The binder covers a surface of loops, strands and a short stretch of helix, where basic side chains lie among exposed hydrophobic ones. This surface belongs to a type II toxin-antitoxin system mRNA interferase toxin of the RelE/StbE family, from unclassified Acidobacteriota. All structures and effects on binding are computed rather than measured.

Target sequence: MQVRWTSAAAEDLESIANYLFEKTPESAARLIREIYNVPSTLKSFPKRGRVGKKEGTRELLMPSLPYVIVYQVMGDTVDTVHIVRILHSSQDWPR

Starting minibinder, 93 residues: PSLTKRIKEELLEEIKELEEEIRARAEEIIEEGDEEEADRYVYQMDSLFVVADSLMKSPEITEEEKEEILKKMDRAELALDYIYRKLREKERQ

Backbone model:
């Protein structure tokens, strides 16, 4: 089981990181690490996220932060998870 | 039974109870379009997921017991998936 990040998801994480360092610099590194690491749990539990609003995606609701990780499970044998986007839970997605 | 085995048994029962509640309430949630209620079950599942993940790493839990935990979690996840698939269908119509 492999977890891969799209360019869009990496850009989302970078934007979130910039925001966190500006608004809460003393905890930013810890929070970013939490967001970066939670997708690894999808290796064992790829259906942990709810069925997503965009067809073909799932959405992992983070319990401790207001972020949603949008991902896809690739292949019939569930061998790759693609992290597609990371959004604030208040955002309209996909609209 | 060991503490770890008691935690496993408690987890399995909690997963079963949650699955039963989700299934009992599924049609009401779908009819009302109550995604917030469905999300509340996702957060409850997440707390059980944390315990399950810990047990998957324990040397005291046999491979057969790990498979049992995974099967129970999958059943509960499928119950929630059904709700969300129906909610998504209504949003598109």
């Amino acid at each position: 089981m492999q977890v891969r990040w799209t360019s869009a998801a990496a850009e989302d994480l970078e934007s979130i990181a910039n925001y966190l360092f500006e608004k809460t610099p003393e905890s930013a590194a810890r929070l970013i690490r939490e967001i970066y690491n939670v997708p690894s749990t999808l290796k064992s539990f790829p259906k942990r996220g709810r069925v997503g609003k965009k067809e073909g995606t799932r959405e992992l609701l983070m319990p401790s932060l207001p972020y949603v990780i949008v991902y896809q499970v690739m292949g019939d044998t569930v061998d790759t998870v693609h992290i597609v986007r990371i959004l604030h839970s208040s955002q309209d997605w996909p609209r | 039974p060991s503490l770890t085995k008691r935690i496993k048994e408690e987890l399995l029962e909690e997963i079963k109870e949650l699955e039963e509640e989700i299934r009992a309430r599924a049609e009401e949630i779908i009819e009302e379009g109550d995604e917030e209620e469905a999300d509340r079950y996702v957060y409850q599942m997440d707390s059980l997921f944390v315990v399950a993940d810990s047990l998957m790493k324990s040397p005291e839990i046999t491979e057969e017991e790990k498979e049992e935990i995974l099967k129970k979690m999958d059943r509960a996840e499928l119950a929630l998936d059904y709700i969300y698939r129906k909610l998504r269908e209504k949003e598109r119509q």

The binder's second helix initially faces target Phe45, Arg48, Arg50 and Leu61, while its third runs past target Lys47, Val51 and Arg58. Each trial alters the parent sequence, meaning the best design so far, and is compared with it.

Trial 1 combines D39L and V42Y, which on this prediction would make binding stronger. In the second helix, Val42 touches only target Leu61, whereas Tyr42 also reaches Gly49 and Arg50 and hydrogen-bonds to the Leu61 backbone. Leu39 makes little contact, and the salt bridges from binder Asp39 and Glu35 to target Arg50 disappear. The tyrosine's broader fit may outweigh these losses, although neither substitution is tested alone. Both are carried forward.

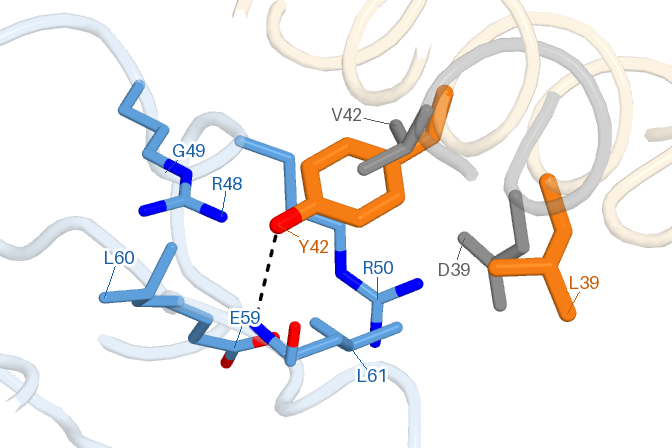
V42Y and D39L near target Gly49, Arg50 and Leu61, with old side chains in gray, new ones in orange and target residues in blue. These views use one predicted model apiece and draw its polar contacts as dashes; the text goes by what most predictions agree on, which may be fewer bonds.

In trial 2, D46I with D74L is a large predicted loss for binding. Asp46, in the second helix, forms a salt bridge with target Arg48, while Asp74, in the third, only grazes target Lys47. The variant cannot be placed reliably on the target, so its contacts are unknown. Removing carboxylates opposite basic residues is a plausible cause.

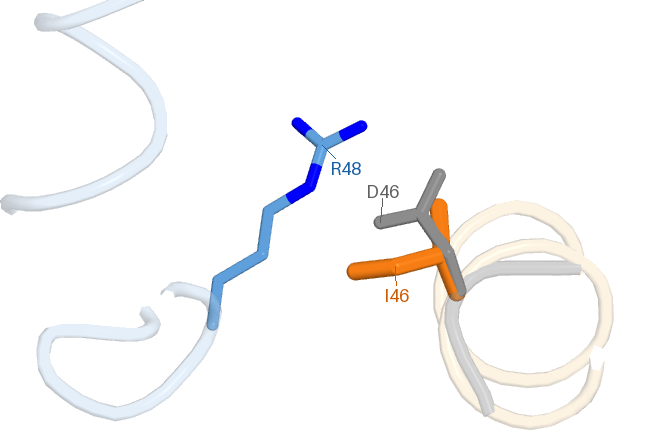
D46I laid onto the parent's pose, beside target Arg48.

Trial 3 tests Y84W, and the predicted outcome is essentially unchanged affinity. Either ring at this third-helix position rests against target Arg50 and Val51, so the larger indole appears to add nothing useful. Tyr84 stays.

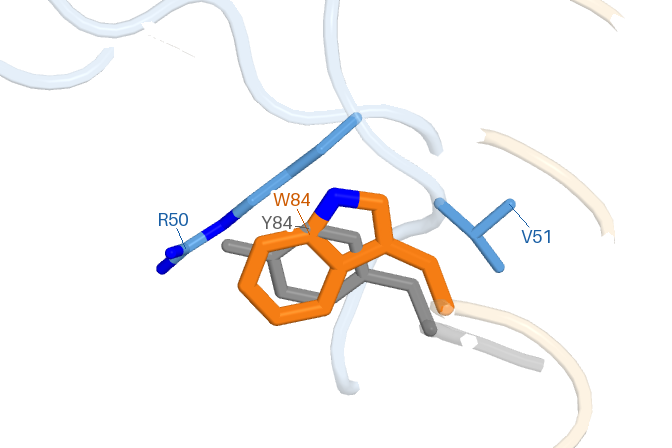
Y84W with target Arg50 and Val51.

Once E10I and F49I are introduced in trial 4, the design is expected to bind more tightly. Position 10, in the first helix, has no lasting target contact with either residue. In the second helix, Ile49 lies against target Phe45 and Arg48 as Phe49 does, and binder Asp53 now reaches target Thr41. The smaller side chain may let the helix settle more favorably. Both substitutions enter the parent sequence.

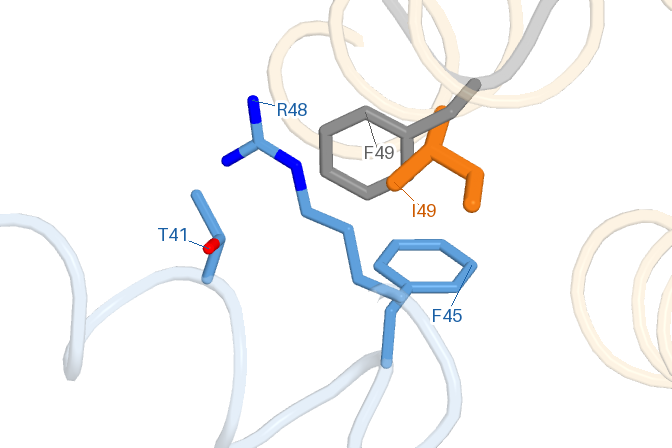
F49I with target Thr41, Phe45 and Arg48.

Trial 5 pairs L39F with E91D, which as modelled would make binding weaker. Phe39 sits against target Arg50 and Leu61, which Leu39 only brushes, but binder Tyr43 loses its contact with Leu61. Near the end of the third helix, Asp91 gives up the marginal contact of Glu91 with target Lys53. The new ring may compete with Tyr43 for the same surface, though the two effects are not separated.

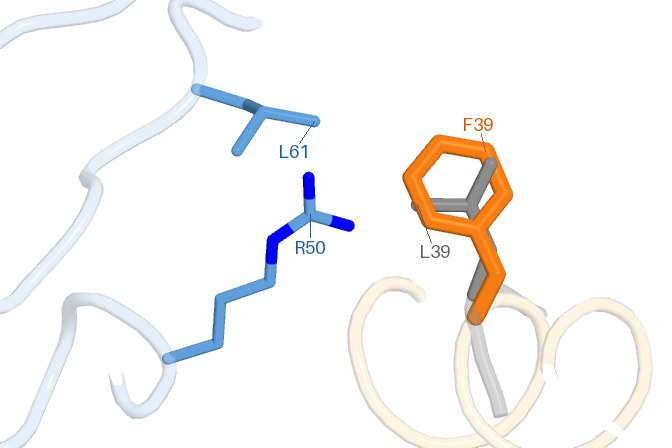
L39F with target Arg50 and Leu61.

In trial 6, I49M with R88V is a large computed loss for binding. Arg88, in the third helix, hydrogen-bonds to the backbone of target Val51 and Gly52, lies along Gly52 and Lys53, and forms a salt bridge with Glu59. A valine side chain cannot supply those polar interactions. No dependable complex emerges, so it is unclear whether Met49 can replace Ile49 against target Phe45 and Arg48.

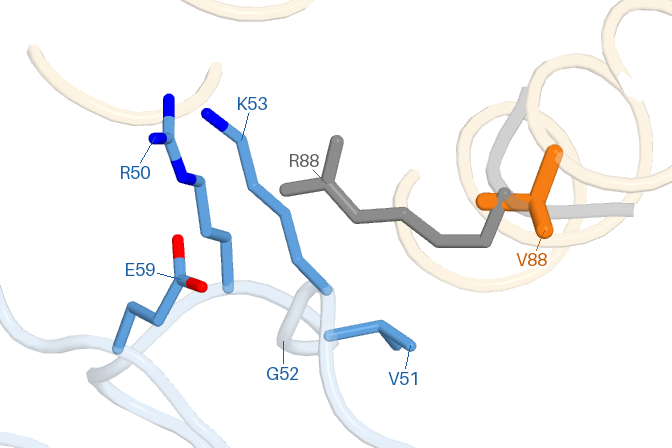
R88V laid onto the parent's pose, near target Val51, Gly52, Lys53 and Glu59.

Trial 7 tests Y84R with R85E, and the predicted outcome is a large loss of affinity. Arg84 keeps the tyrosine's contacts with target Arg50 and Val51, and bonds to Glu59 and the Val51 backbone, but binder Arg88 loses those same bonds. Glu85 packs more closely against target Val51 than Arg85 does, and binder Glu77 gains a hydrogen bond to the target Arg48 backbone. Arg84 seems to displace Arg88 while bringing its own positive charge near Arg50, which may outweigh the additions.

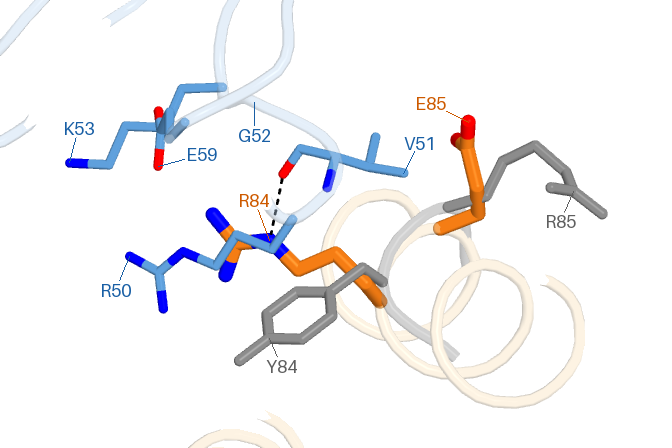
Y84R and R85E with target Arg50, Val51 and Glu59.

Once I10E is introduced in trial 8, the design becomes a tighter binder in the prediction. Neither residue holds a target contact, so the interface does not explain the gain, although glutamate may suit an exposed helix better. The reversion is carried forward. The parent sequence now differs from the trial 1 design only by F49I, which isolates that substitution as favorable.

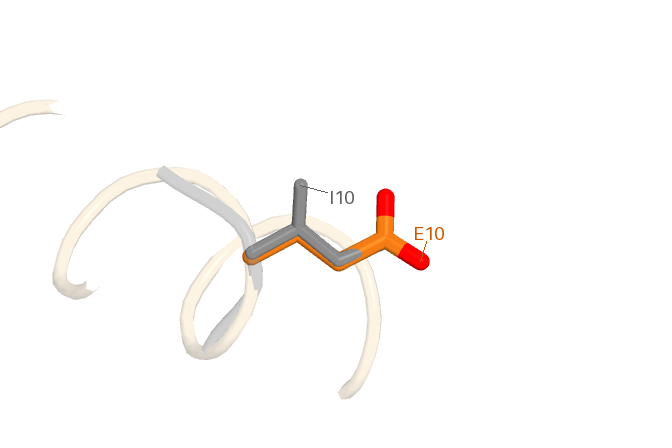
I10E, with no target residue close enough to be drawn.

Trial 9 combines D46L and D81T, which on this prediction would make binding much weaker. Binder Asp46 pairs with target Arg48, and Asp81, in the third helix, pairs with target Arg58 while touching Val51. The variant has no reliable placement. Neither neutral replacement can form a salt bridge, which suggests that charge pairing matters on this basic surface.

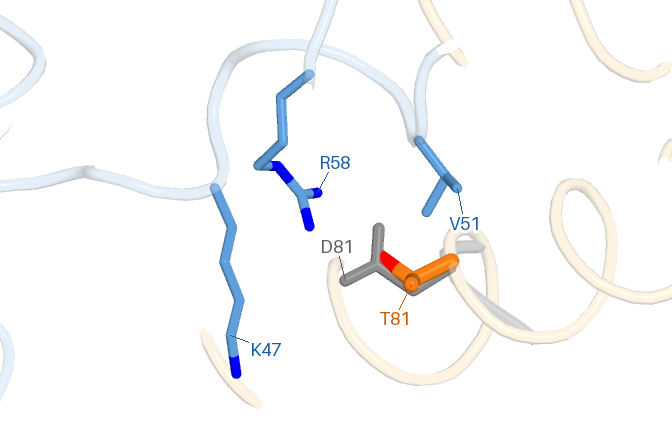
D81T laid onto the parent's pose, near target Lys47, Val51 and Arg58.

In trial 10, I49V with R88A is a predicted loss for binding. Val49 retains the isoleucine's contacts with target Phe45 and Arg48, and binder Leu78 gains contact with target Lys47. Ala88, however, reaches neither the target loop from Val51 to Lys53 nor Glu59. The missing arginine is the likelier cause, though the smaller residue at position 49 may contribute.

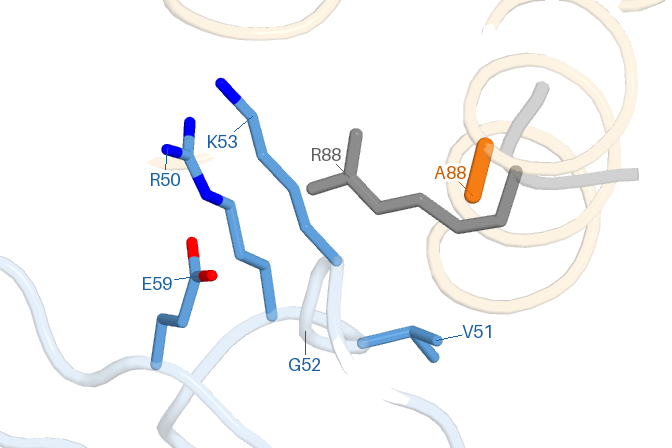
R88A with target Val51, Gly52, Lys53 and Glu59.

Trial 11 tests L78R with D81P, and the computed outcome is a large loss of affinity. In the parent sequence, Leu78 skims target Lys47 and Asp81 pairs with target Arg58. The variant's binding mode is uncertain. Proline removes the charge and may distort the third helix, while Arg78 could be repelled by Lys47.

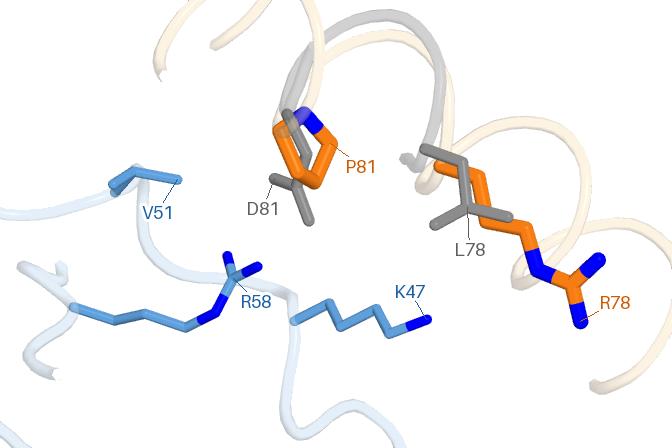
D81P and L78R with target Lys47, Val51 and Arg58.

Once Y84I and R88T are introduced in trial 12, the design is expected to bind far more weakly. Ile84 keeps the tyrosine's contact with target Arg50 but not with Val51, and Thr88 retains none of the arginine's interactions. Binder Arg92 gains a hydrogen bond to the target Lys53 backbone, apparently too little to make up for the reduced coverage of this loop.

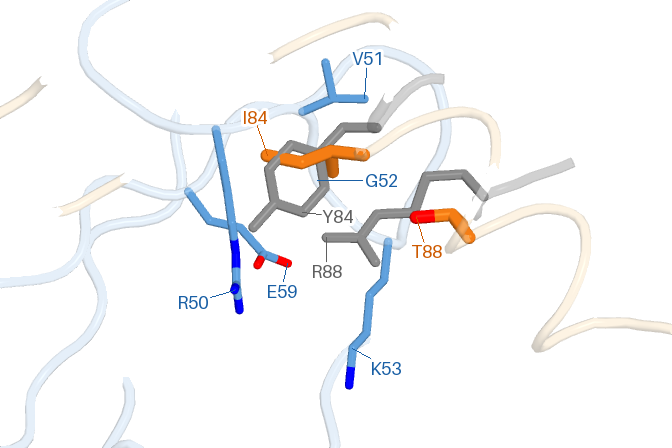
R88T and Y84I with target Arg50, Val51, Gly52, Lys53 and Glu59.

Trial 13 pairs E32R with D74F, which as modelled would make binding weaker. Position 32, in the first helix, makes no stable target contact before or after. In the current parent sequence, Asp74 forms a salt bridge with target Lys47. Phe74 merely rests against that lysine, which pairs with binder Asp81 instead. The exchange may be unfavorable, as may adding net positive charge to a binder facing a basic surface.

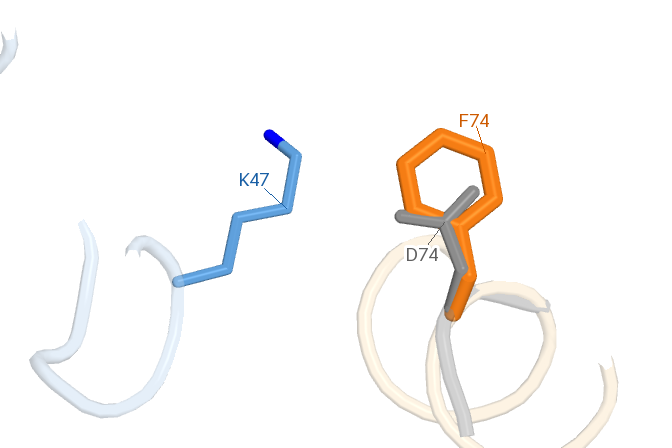
D74F with target Lys47.

In trial 14, E77D with Y84D is a computed loss for binding. Both third-helix positions keep their partners, target Lys47 for Asp77 and target Arg50 and Val51 for Asp84, which even adds a salt bridge to Arg50. Elsewhere, binder Leu70 reaches target Ser44, and binder Arg85 comes near the like charge of target Arg58. The contacts give no clear explanation, but the new bridge may not replace the surface of an aromatic ring.

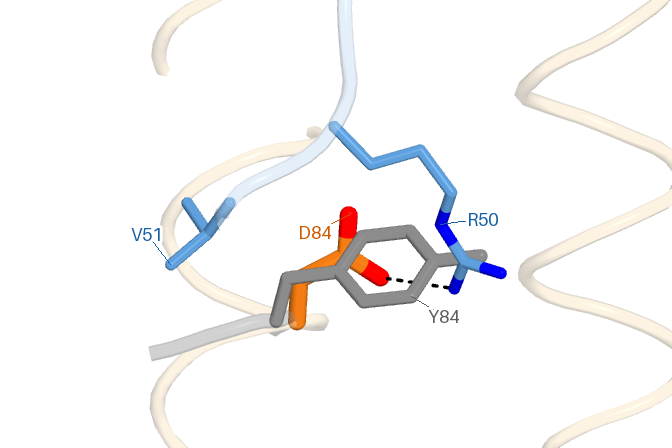
Y84D with target Arg50 and Val51.

Trial 15 tests M56V, and the predicted outcome is about the same affinity. Methionine and valine both contact target Phe45 from the second helix, suggesting some tolerance in the size of this hydrophobic side chain. Met56 is retained.

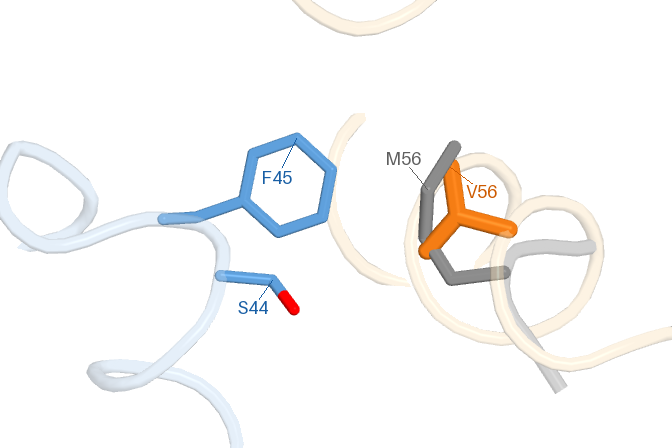
M56V with target Ser44 and Phe45.

Once D46W and D74S are introduced in trial 16, the design becomes a much weaker binder in the prediction. Trp46 spreads over target Arg48 and the stretch from Leu60 to Pro63, while Ser74 makes no lasting contact. The salt bridges to target Arg48 and Lys47 are gone. Binder Tyr43 reaches target Pro63, but binder Asp53, Met56 and Arg88 lose target Thr41, Phe45 and Glu59, respectively. The added packing seems a poor exchange for charge pairing and the fit elsewhere.

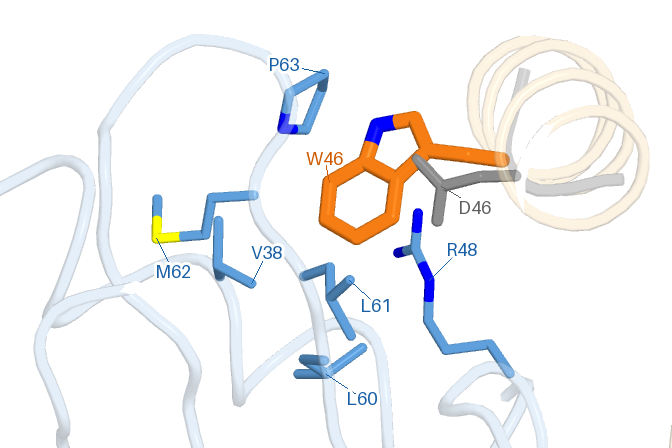
D46W with target Arg48, Leu60, Leu61, Met62 and Pro63.

Trial 17 introduces Y42R, which on this prediction would make binding much weaker. Arg42 contacts target Arg48 and Arg50 and hydrogen-bonds to the Arg48 backbone, but gives up the tyrosine's contacts with Gly49 and Leu61, including its backbone hydrogen bond. Binder Asp53 also loses target Thr41. This single substitution supports an important role for Tyr42, whose neutral ring probably suits a site flanked by arginines better than another positive charge.

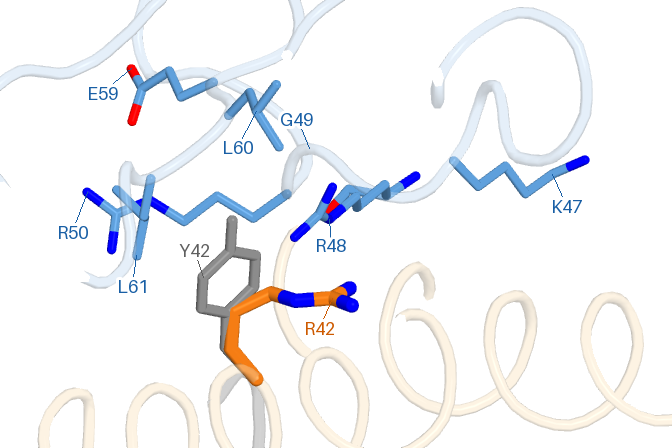
Y42R with target Arg48, Gly49, Arg50 and Leu61.

In trial 18, D74F with D81S is a large predicted loss for binding. The pair removes the carboxylates that bridge to target Lys47 and Arg58, and no trustworthy bound arrangement results. D74F is less damaging in trial 13, where binder Asp81 remains to pair with Lys47. This points to a contribution from Asp81 without isolating it.

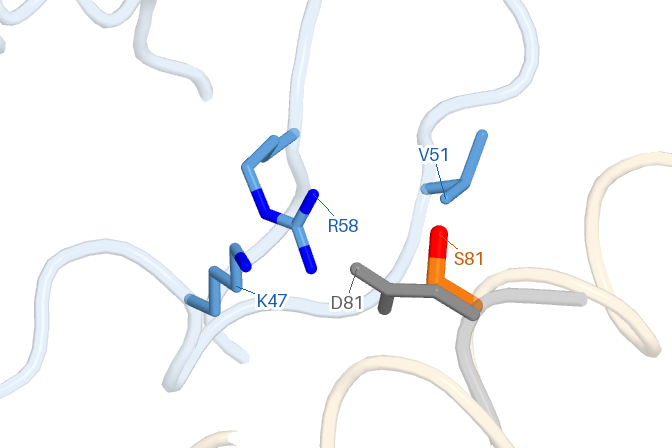
D81S laid onto the parent's pose, near target Lys47, Val51 and Arg58.

Trial 19 tests S47A, and the computed outcome is a loss of affinity. Neither serine nor alanine at this position in the binder's second helix holds a target contact, so the contacts leave the result unexplained. Ser47 stays.

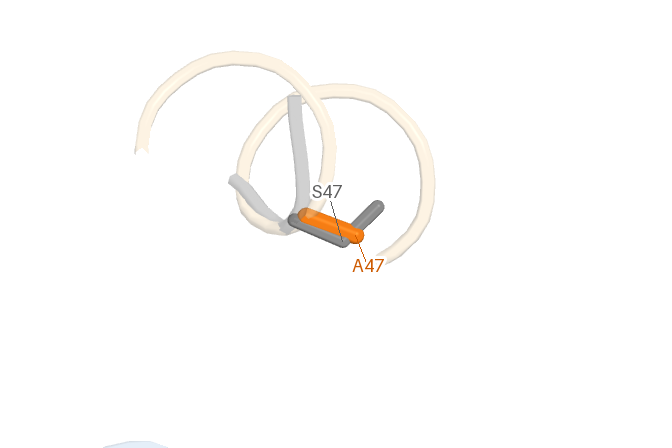
S47A, with no target residue close enough to be drawn.

The best design overall is the trial 8 variant, which carries D39L, V42Y and F49I and is predicted to bind far better than the starting sequence.

Final sequence: PSLTKRIKEELLEEIKELEEEIRARAEEIIEEGDEEEALRYYYQMDSLIVVADSLMKSPEITEEEKEEILKKMDRAELALDYIYRKLREKERQ

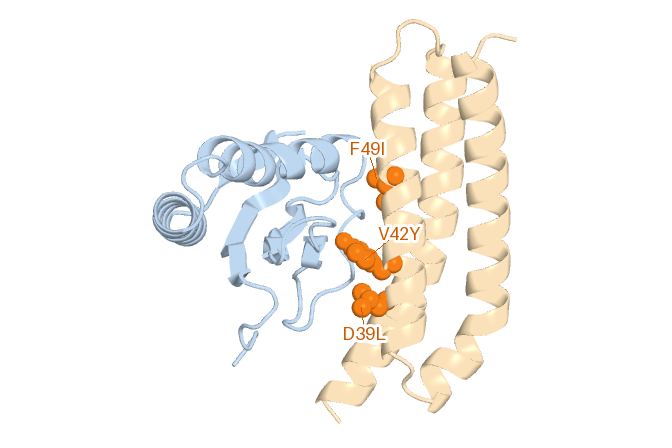
The final complex, with the target in pale blue, the binder in pale orange and the side chains that differ from the start as orange spheres.

The predictions favor a binder that covers this target's hydrophobic side chains and meets the surrounding positive charges with carboxylates. On the second helix, they favor tyrosine at position 42, lying on target Gly49, Arg50 and Leu61 and bonding to the Leu61 backbone, with Tyr43 alongside. Isoleucine is preferred to phenylalanine at position 49, where it joins binder Ala52, Asp53, Met56, Leu70 and Met73 around target Phe45. On the third helix, they favor an aromatic ring at position 84 against target Arg50 and Val51, and arginine at position 88 to reach the loop backbone and Glu59. Aspartates at binder positions 46, 74 and 81 complement target Arg48, Lys47 and Arg58, respectively.

The predictions disfavor neutralizing those aspartates, shortening Arg88, placing arginine at position 42 or 84, and putting proline in the third helix at position 81. Apart from position 42, these cautions rest on paired substitutions, so they are better supported as a pattern than as individual effects.